Tuning a minibinder against a Paracoccaceae phasin domain-containing protein

The starting design is a helical minibinder of 71 residues, set against a largely helical site on a phasin domain-containing protein from Paracoccaceae. All structures and binding effects here are computed rather than measured, and may be mistaken.

Target sequence: MSFQWDDFIKRVLDGASLLAAQTVKGAVDQARKDTETFLRDTREKLERWTRALAKGDLERDEFELLIAARRSNMKMHALQAAGVTQNSLERFRSGLISLLIDSAFDVVS

Starting design: SIAERARAKLDAGETLTKDEQRELVNAFYAVLKAKGRLIVMDDFKEEIEEEGFDDEDFKQLLPYMMLNMMQ

Folding the sequences together gives this model.
């Protein structure tokens, strides 16, 4: 019935740490911090969208579109301050979009 | 159609002009309305208004996503 927000957040943050090791080597703490900032800043929208996904009112490709439209709001200030290259940052952002989508589907079912 | 022109340009490695982006978005909204996807349309409108048409992701990623959803 209800979406398990704490489970979703845990999945995203755990996945972000693994993603950071693969894309922004050595900046795992910064990647986690930037992911937490995004999740906090986008919480109301994410809760609404994941709830709609759980009810079947929002399809996967529709959820992907909305998350992709928020990509520029993944500011990545901590990763930027750590000197991560733009190519690595772009790879992290792309991976984070996929991670958000996969985590939402894991929790919804 | 704008969908055919946009896909051809993107497949060729080009980006859409601001006028083409607006035309594509309007065609996308018409498809969402016809399919009864108003919740998705309203949320997407809000996100596009916040970021504008000059965002780098809107030049490449979003157009392909919209085109795929219009098929």
């Amino acid at each position: 019935m209800s979406f398990q927000w704490d489970d979703f957040i845990k999945r995203v943050l755990d996945g972000a740490s693994l993603l950071a090791a693969q894309t922004v080597k050595g900046a795992v703490d910064q990647a986690r911090k930037d992911t937490e900032t995004f999740l906090r800043d986008t919480r109301e929208k994410l809760e609404r969208w994941t709830r709609a996904l759980a009810k079947g009112d929002l399809e996967r490709d529709e959820f992907e579109l909305l998350i992709a439209a928020r990509r520029s709001n993944m500011k990545m200030h901590a990763l930027q301050a750590a000197g991560v290259t733009q190519n690595s940052l772009e790879r992290f952002r792309s991976g984070l979009i996929s991670l958000l989508i996969d985590s939402a589907f894991d929790v919804v079912s | 159609s704008i969908a055919e022109r946009a896909r051809a340009k993107l497949d060729a490695g080009e980006t859409l002009t601001k006028d083409e982006q607006r035309e594509l978005v309007n065609a996308f909204y018409a498809v969402l309305k016809a399919k009864g996807r108003l919740i998705v349309m309203d949320d997407f409108k809000e996100e596009i208004e916040e970021e504008g048409f000059d965002d780098e992701d809107f030049k490449q990623l979003l157009p392909y996503m919209m085109l795929n959803m219009m098929q």

Binder Phe28, Phe44, Leu62, Met65 and Met69 cover a nonpolar patch around target Leu65, Ala68 and Ala69. Alongside, Asp43, Glu46, Glu47 and Glu50 in the binder's helix 3 form salt bridges with a basic cluster, target Lys45, Arg48 and Arg70. Below, residues and numbered helices belong to the binder unless marked as the target's, and the parent is the best design so far.

1. Val31His+Ile39Lys+Val40Leu alters helices 2 and 3. Of the old residues, only Val40 steadily touches the target, at its Glu62. Compared with the start, these mutations produce tighter predicted binding, and the variant becomes the parent. Leu40 also reaches target Leu66, His31 makes no steady contact, and Lys39 sits near the like charge of target Arg48. The added nonpolar packing may explain the gain, though it is not tested alone.

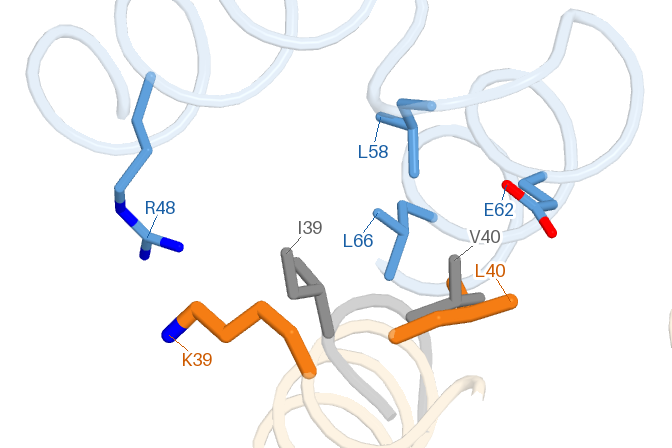
Val40Leu and Ile39Lys with target Arg48, Glu62 and Leu66; old side chains are gray, new ones orange and target residues blue. Here and below, any dashes link polar atoms that lie close in one sampled model; some don't hold up in repeat predictions, and the text doesn't count them.

2. Arg37Tyr+Phe44His+Asp54Glu replaces a loop arginine that bonds to target Glu62 and the backbone of target Asp57, a helix 3 ring lying on target Leu65 and Ala69, and an unengaged loop residue. The computed result is a large loss relative to the parent. No reliable placement emerges, so the new contacts are unknown. Removing a salt bridge and putting a polar ring on a nonpolar patch are both plausible causes.

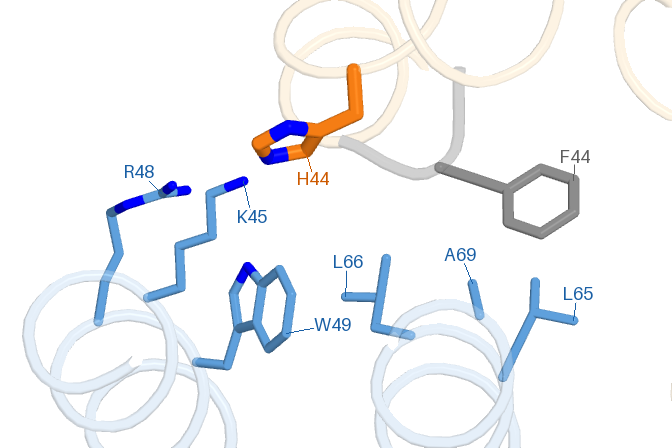
Phe44His, laid onto the parent's pose, with target Leu65, Leu66 and Ala69.

3. In Leu40Asn+Asp57Tyr+Met69Asn, the old Leu40 rests on target Glu62 and Leu66, loop residue Asp57 grazes target Arg71 and Ser72, and Met69 in helix 4 covers target Asp61, Glu62 and Leu65. The predicted effect is strongly unfavorable. The binder sits differently, with Tyr57 on target Leu65, Ala68 and Ala69 and neither asparagine engaged. Small polar amides probably cannot replace the nonpolar anchors.

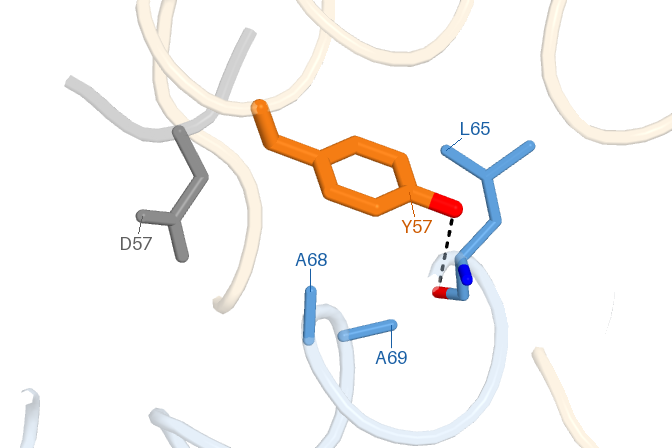
Asp57Tyr with target Leu65, Ala68 and Ala69, the parent laid onto the new pose.

4. The change is Lys39Met+Leu61Pro+Met65Leu. Lys39 lies near target Arg48; in helix 4, Leu61 brushes target Ala68, and Met65 spans target Glu64, Leu65 and Ala68. The modelled hold on the target is looser. Met39 makes no steady contact, Pro61 still brushes target Ala68, and the new leucine no longer reaches it. Lost packing, or proline's strain on a helix, may outweigh any relief from charge repulsion.

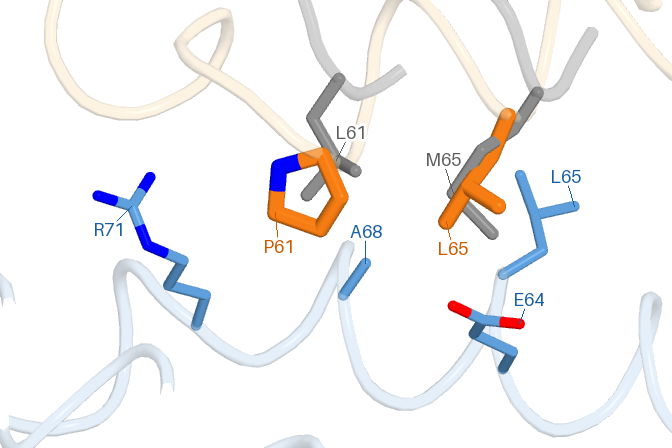
Met65Leu and Leu61Pro with target Glu64, Leu65 and Ala68.

5. Met41Phe+Lys59Asp changes a helix 3 residue and a loop residue, neither in steady contact with the target. Given this pair, the binder is expected to bind worse. Neither new residue engages, while Asp43 loses its hydrogen bond to target Trp49 and Glu47 gains packing against target Lys45. These indirect shifts offer no clear explanation.

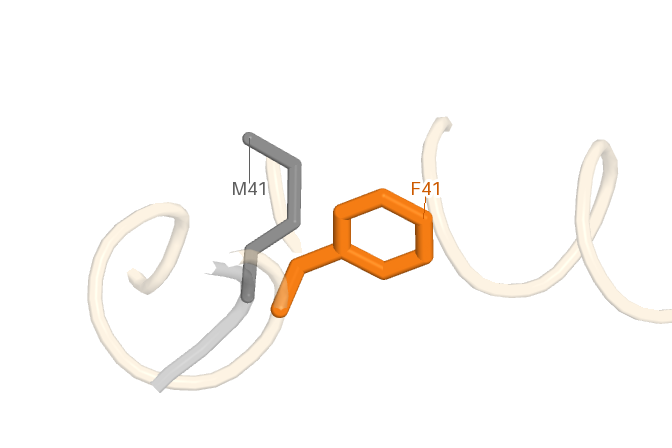
Met41Phe, with no target residue near enough to draw.

6. Glu56Phe+Asp57Glu falls in the loop before helix 4, where Glu56 is unengaged and Asp57 skims target Arg71 and Ser72. The variant is predicted to bind about as well as the parent, which stays. Glu57 forms a salt bridge with target Arg71, and Phe56 finds no steady partner. Asp43 loses its hydrogen bond to target Trp49, perhaps offsetting the bridge.

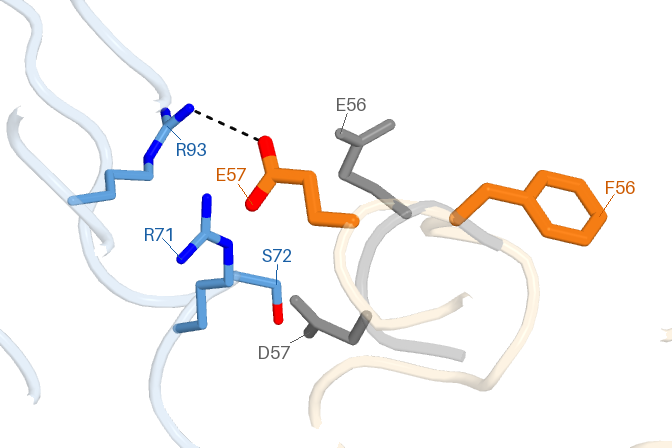
Asp57Glu and Glu56Phe with target Arg71, Ser72 and Arg93, the parent laid onto the new pose.

7. Glu56Phe+Leu61Lys replaces the unengaged Glu56 and the leucine that brushes target Ala68. The pair produces tighter predicted binding and is carried forward. Phe56 now lies on target Ala69 and Lys61 grazes target Ile97, although Asp43 again loses its hydrogen bond. The ring plausibly extends the nonpolar interface, but variant 6 suggests that this depends on the accompanying mutation.

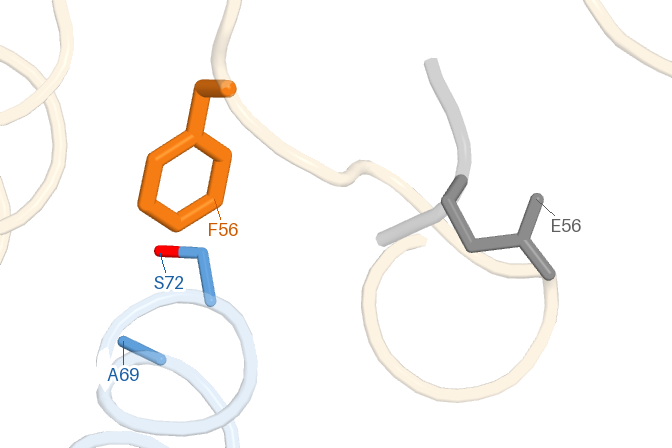
Glu56Phe with target Ala69 and Ser72, the previous parent laid onto the new pose.

8. Next comes Asp43Ala+Lys59Asp+Met69Ile. Asp43 pairs with target Arg48 and touches target Leu66, Lys59 skims target Arg71 and Glu90, and Met69 covers target Asp61, Glu62 and Leu65. The computed result is a gain, making this the parent. Ala43 keeps target Leu66, Ile69 keeps target Asp61 and Leu65, and Asp59 forms a salt bridge with target Arg71. Lys39 also pairs with target Asp57, and Leu40 reaches target Leu65. Reversing the charge at 59 may help once the loop lies near the arginine; in variant 5 it made no such contact.

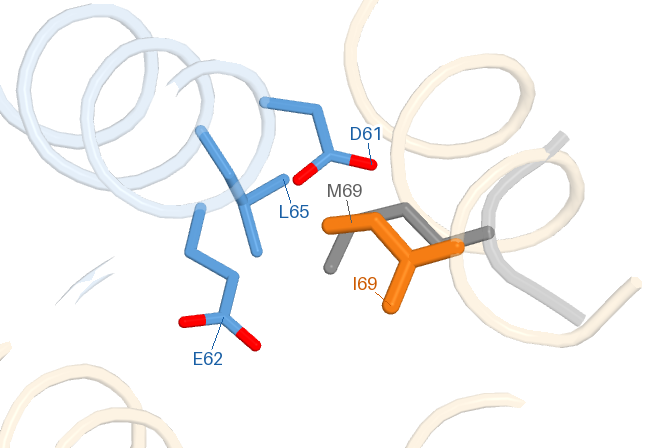
Met69Ile with target Asp61, Glu62 and Leu65.

9. Leu40His+Asp59Ser+Ile69Leu replaces the leucine on target Glu62, Leu65 and Leu66, the aspartate paired with target Arg71, and the isoleucine on target Asp61 and Leu65. The predicted effect is very unfavorable. His40 lies against target Asp57 and Leu58 instead, Ser59 disengages, and Leu69 adds target Glu62. Lost packing on the target's leucines and the broken salt bridge probably both count.

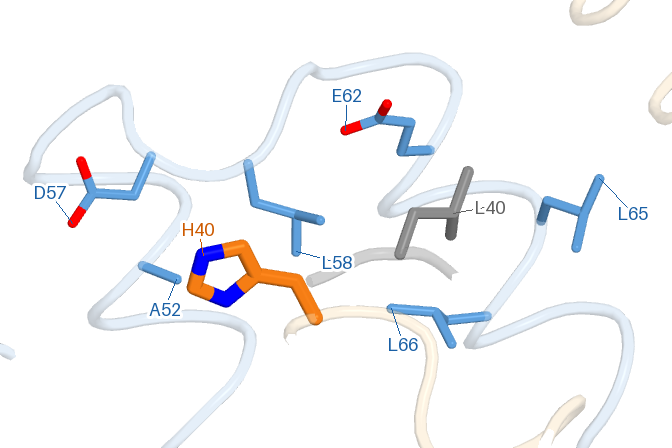
Leu40His with target Asp57, Leu58, Leu65 and Leu66.

10. The change is Glu46Gln+Met66His. Glu46 bridges target Lys45 and Arg48, while Met66 in helix 4 lightly touches target Leu65. The modelled hold is much looser. Gln46 hydrogen-bonds to target Arg48, His66 is unengaged, and the binder shifts, taking Phe28 off target Leu65. A neutral amide may anchor the basic cluster poorly, though the histidine could share the blame.

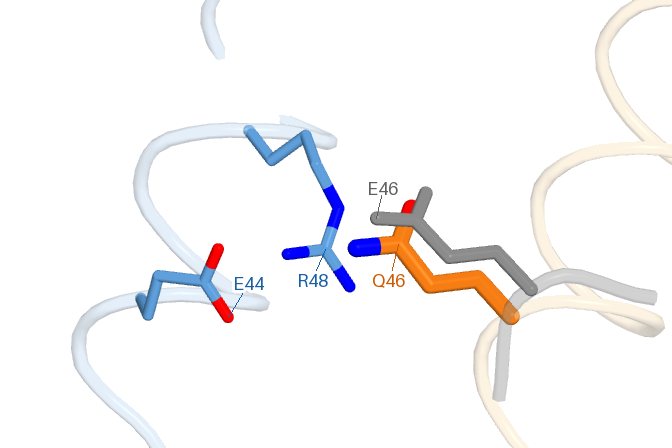
Glu46Gln with target Glu44 and Arg48, the parent laid onto the new pose.

11. Leu40Lys+Glu50Asp+Met66Ile affects the leucine on target Glu62, Leu65 and Leu66, a glutamate bridging target Lys45 and Arg70, and the methionine grazing target Leu65. With these mutations, the binder is expected to bind far worse. It has no dependable pose from which to read contacts. Lysine may put charge on a nonpolar surface, and the shorter aspartate may miss its partners.

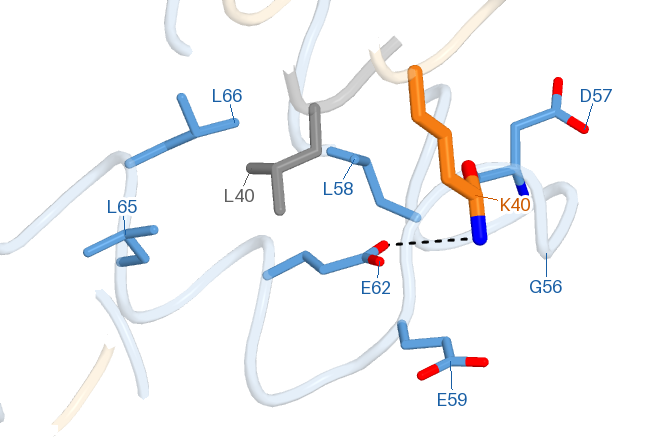
Leu40Lys with target Glu62, Leu65 and Leu66.

12. In Leu38Tyr+Glu51Val+Asp57Glu, the old Leu38 in helix 3 is unengaged, Glu51 in the same helix hydrogen-bonds to target Ser72, and Asp57 just reaches that serine. The variant is predicted to bind about as well as the parent. Tyr38 stays free, Val51 keeps only packing, and Glu57 gains a backbone hydrogen bond to target Ser72 and a salt bridge with target Arg93. Repulsion from target Glu90 and reduced packing by Leu40 and Phe44 may cancel these additions.

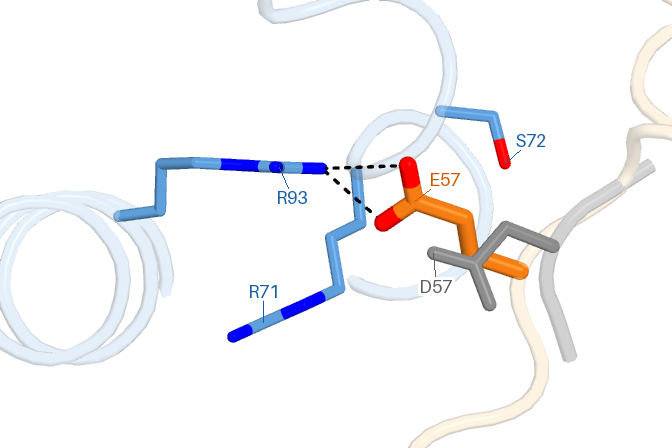
Asp57Glu with target Arg71, Ser72 and Arg93.

13. Gln21Glu+Asp57Glu changes an unengaged helix 2 residue and the aspartate skimming target Ser72. Compared with the parent, it produces looser predicted binding. Glu57 again bonds to target Ser72 and Arg93, but Lys39 leaves target Asp57 and Leu40 leaves target Leu65. Glu21 has no steady contact, so its role is unclear.

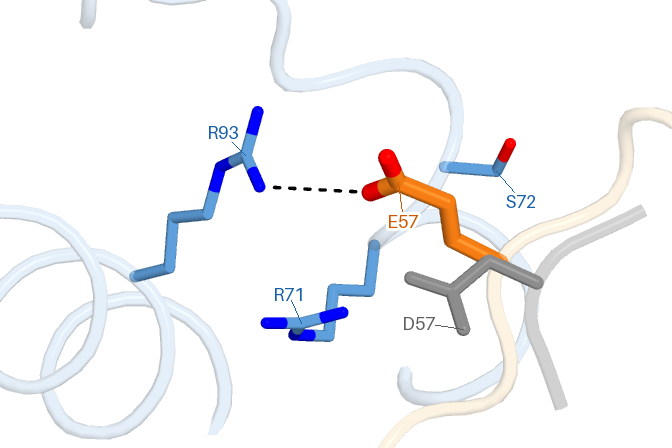
Asp57Glu beside target Arg71, Ser72 and Arg93.

14. Glu51Val+Asp57Glu+Gln60Asp replaces the acids touching target Ser72 and a free loop glutamine. The computed result is parity with the parent. Val51 rests on that serine, Glu57 bridges target Arg71 and Arg93, and Asp60 stays free. Lys39 and Leu40 lose the same contacts as in variant 13, so those losses alone do not settle the outcome.

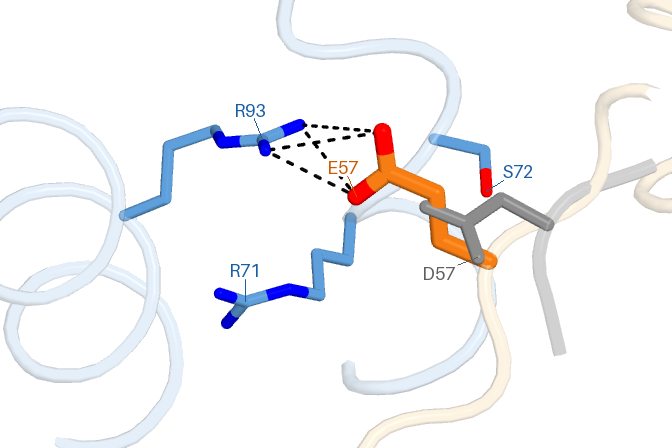
Asp57Glu shown with target Arg71, Ser72 and Arg93.

15. Glu14Gly+Glu51Val+Asp57Glu changes the same neighbors of target Ser72, plus an unengaged loop glutamate. The predicted effect is neutral. Gly14 stays free, Val51 touches the serine, and Glu57 pairs with target Arg71 and Arg93 while nearing target Glu90. Leu40 and Phe44 lose some packing, suggesting a trade of central contacts for peripheral ones.

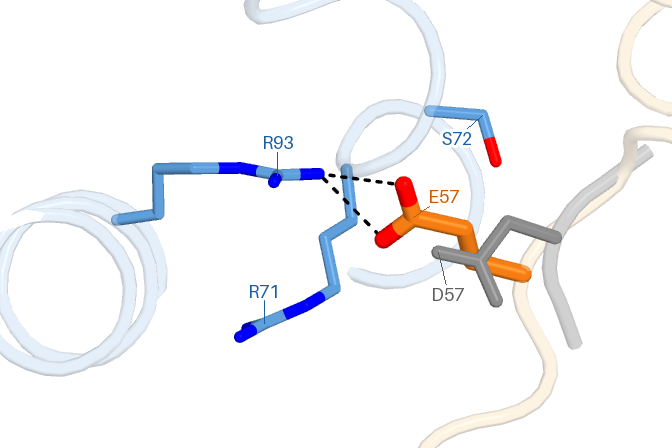
Asp57Glu near target Arg71, Ser72 and Arg93.

16. The change is Glu51Ile+Leu62Phe+Ile69Val. Glu51 bonds to target Ser72, Leu62 in helix 4 covers target Leu65, Ala68 and Ala69, and Ile69 meets target Asp61 and Leu65. The modelled hold is looser. Ile51 touches target Ser72 and Asn73 without a hydrogen bond, Phe62 keeps the same partners, and both Val69 and Leu40 lose target Leu65. The ring may be too bulky, or the valine too short.

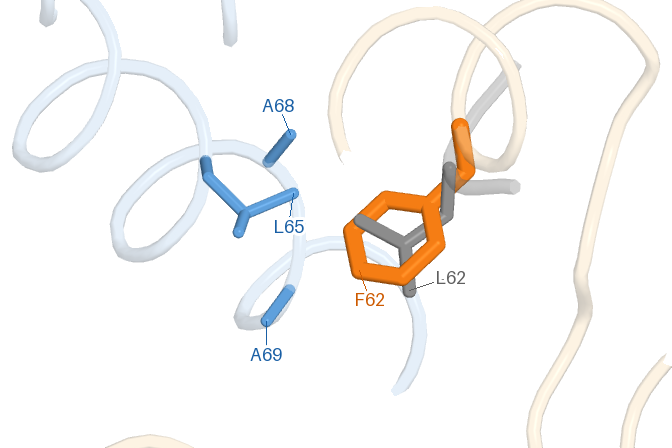
Leu62Phe with target Leu65, Ala68 and Ala69.

17. Asp57Glu+Pro63Leu replaces the aspartate grazing target Ser72 and an unengaged helix 4 proline. Given these, the binder is expected to bind much as the parent does. Glu57 bonds to target Arg71, Ser72 and Arg93, while Leu63 stays free. Salt bridges at an interface's edge compete with water, which may be why they add little here.

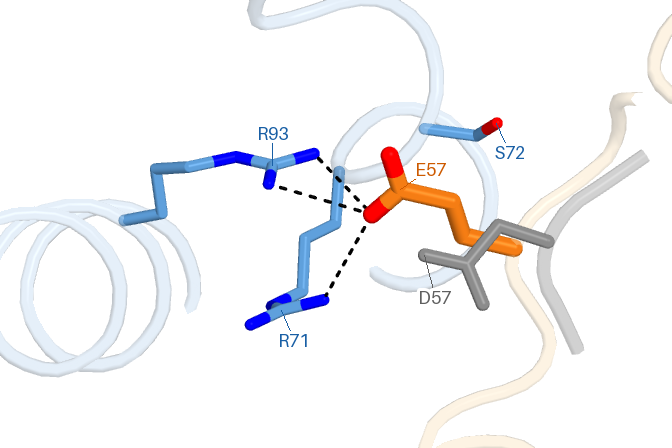
Asp57Glu alongside target Arg71, Ser72 and Arg93.

The best design is variant 8, which carries Val31His+Ile39Lys+Val40Leu+Asp43Ala+Glu56Phe+Lys59Asp+Leu61Lys+Met69Ile and is predicted to bind far better than the start.

Final design: SIAERARAKLDAGETLTKDEQRELVNAFYAHLKAKGRLKLMDAFKEEIEEEGFDDFDFDQKLPYMMLNIMQ

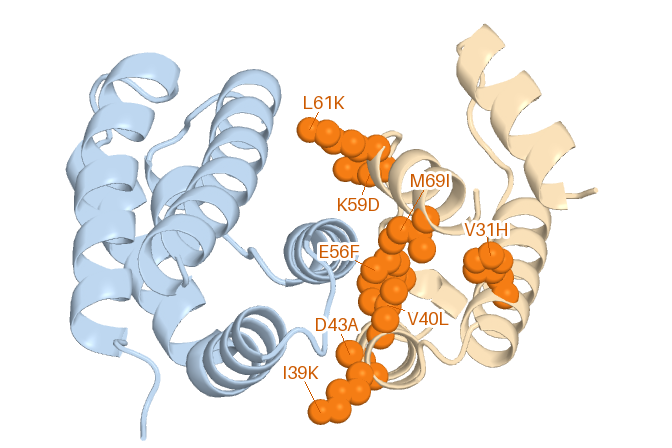
The final complex, with the target pale blue, the binder pale orange and side chains that differ from the start as orange spheres.

The predictions favor a binder that covers target Leu65, Leu66, Ala68 and Ala69 with nonpolar side chains, here Phe28, Leu40, Ala43, Phe44, Phe56, Leu62, Met65 and Ile69. Around that core they favor complementary charge: glutamates at 46, 47 and 50 facing the cluster of target Lys45, Arg48 and Arg70, Asp59 facing target Arg71, and Arg37 and Lys39 facing target Glu62 and Asp57.

Because mutations always come in groups, each single-position lesson is an inference. The predictions disfavor variants with polar or charged residues at 40, 44 or 69, a neutralized acid at 46, a shortened one at 50, a missing Arg37, or proline at 61. Extra salt bridges from position 57 bring no predicted gain in any combination tried, so preserving the nonpolar core and the glutamates beside it comes first.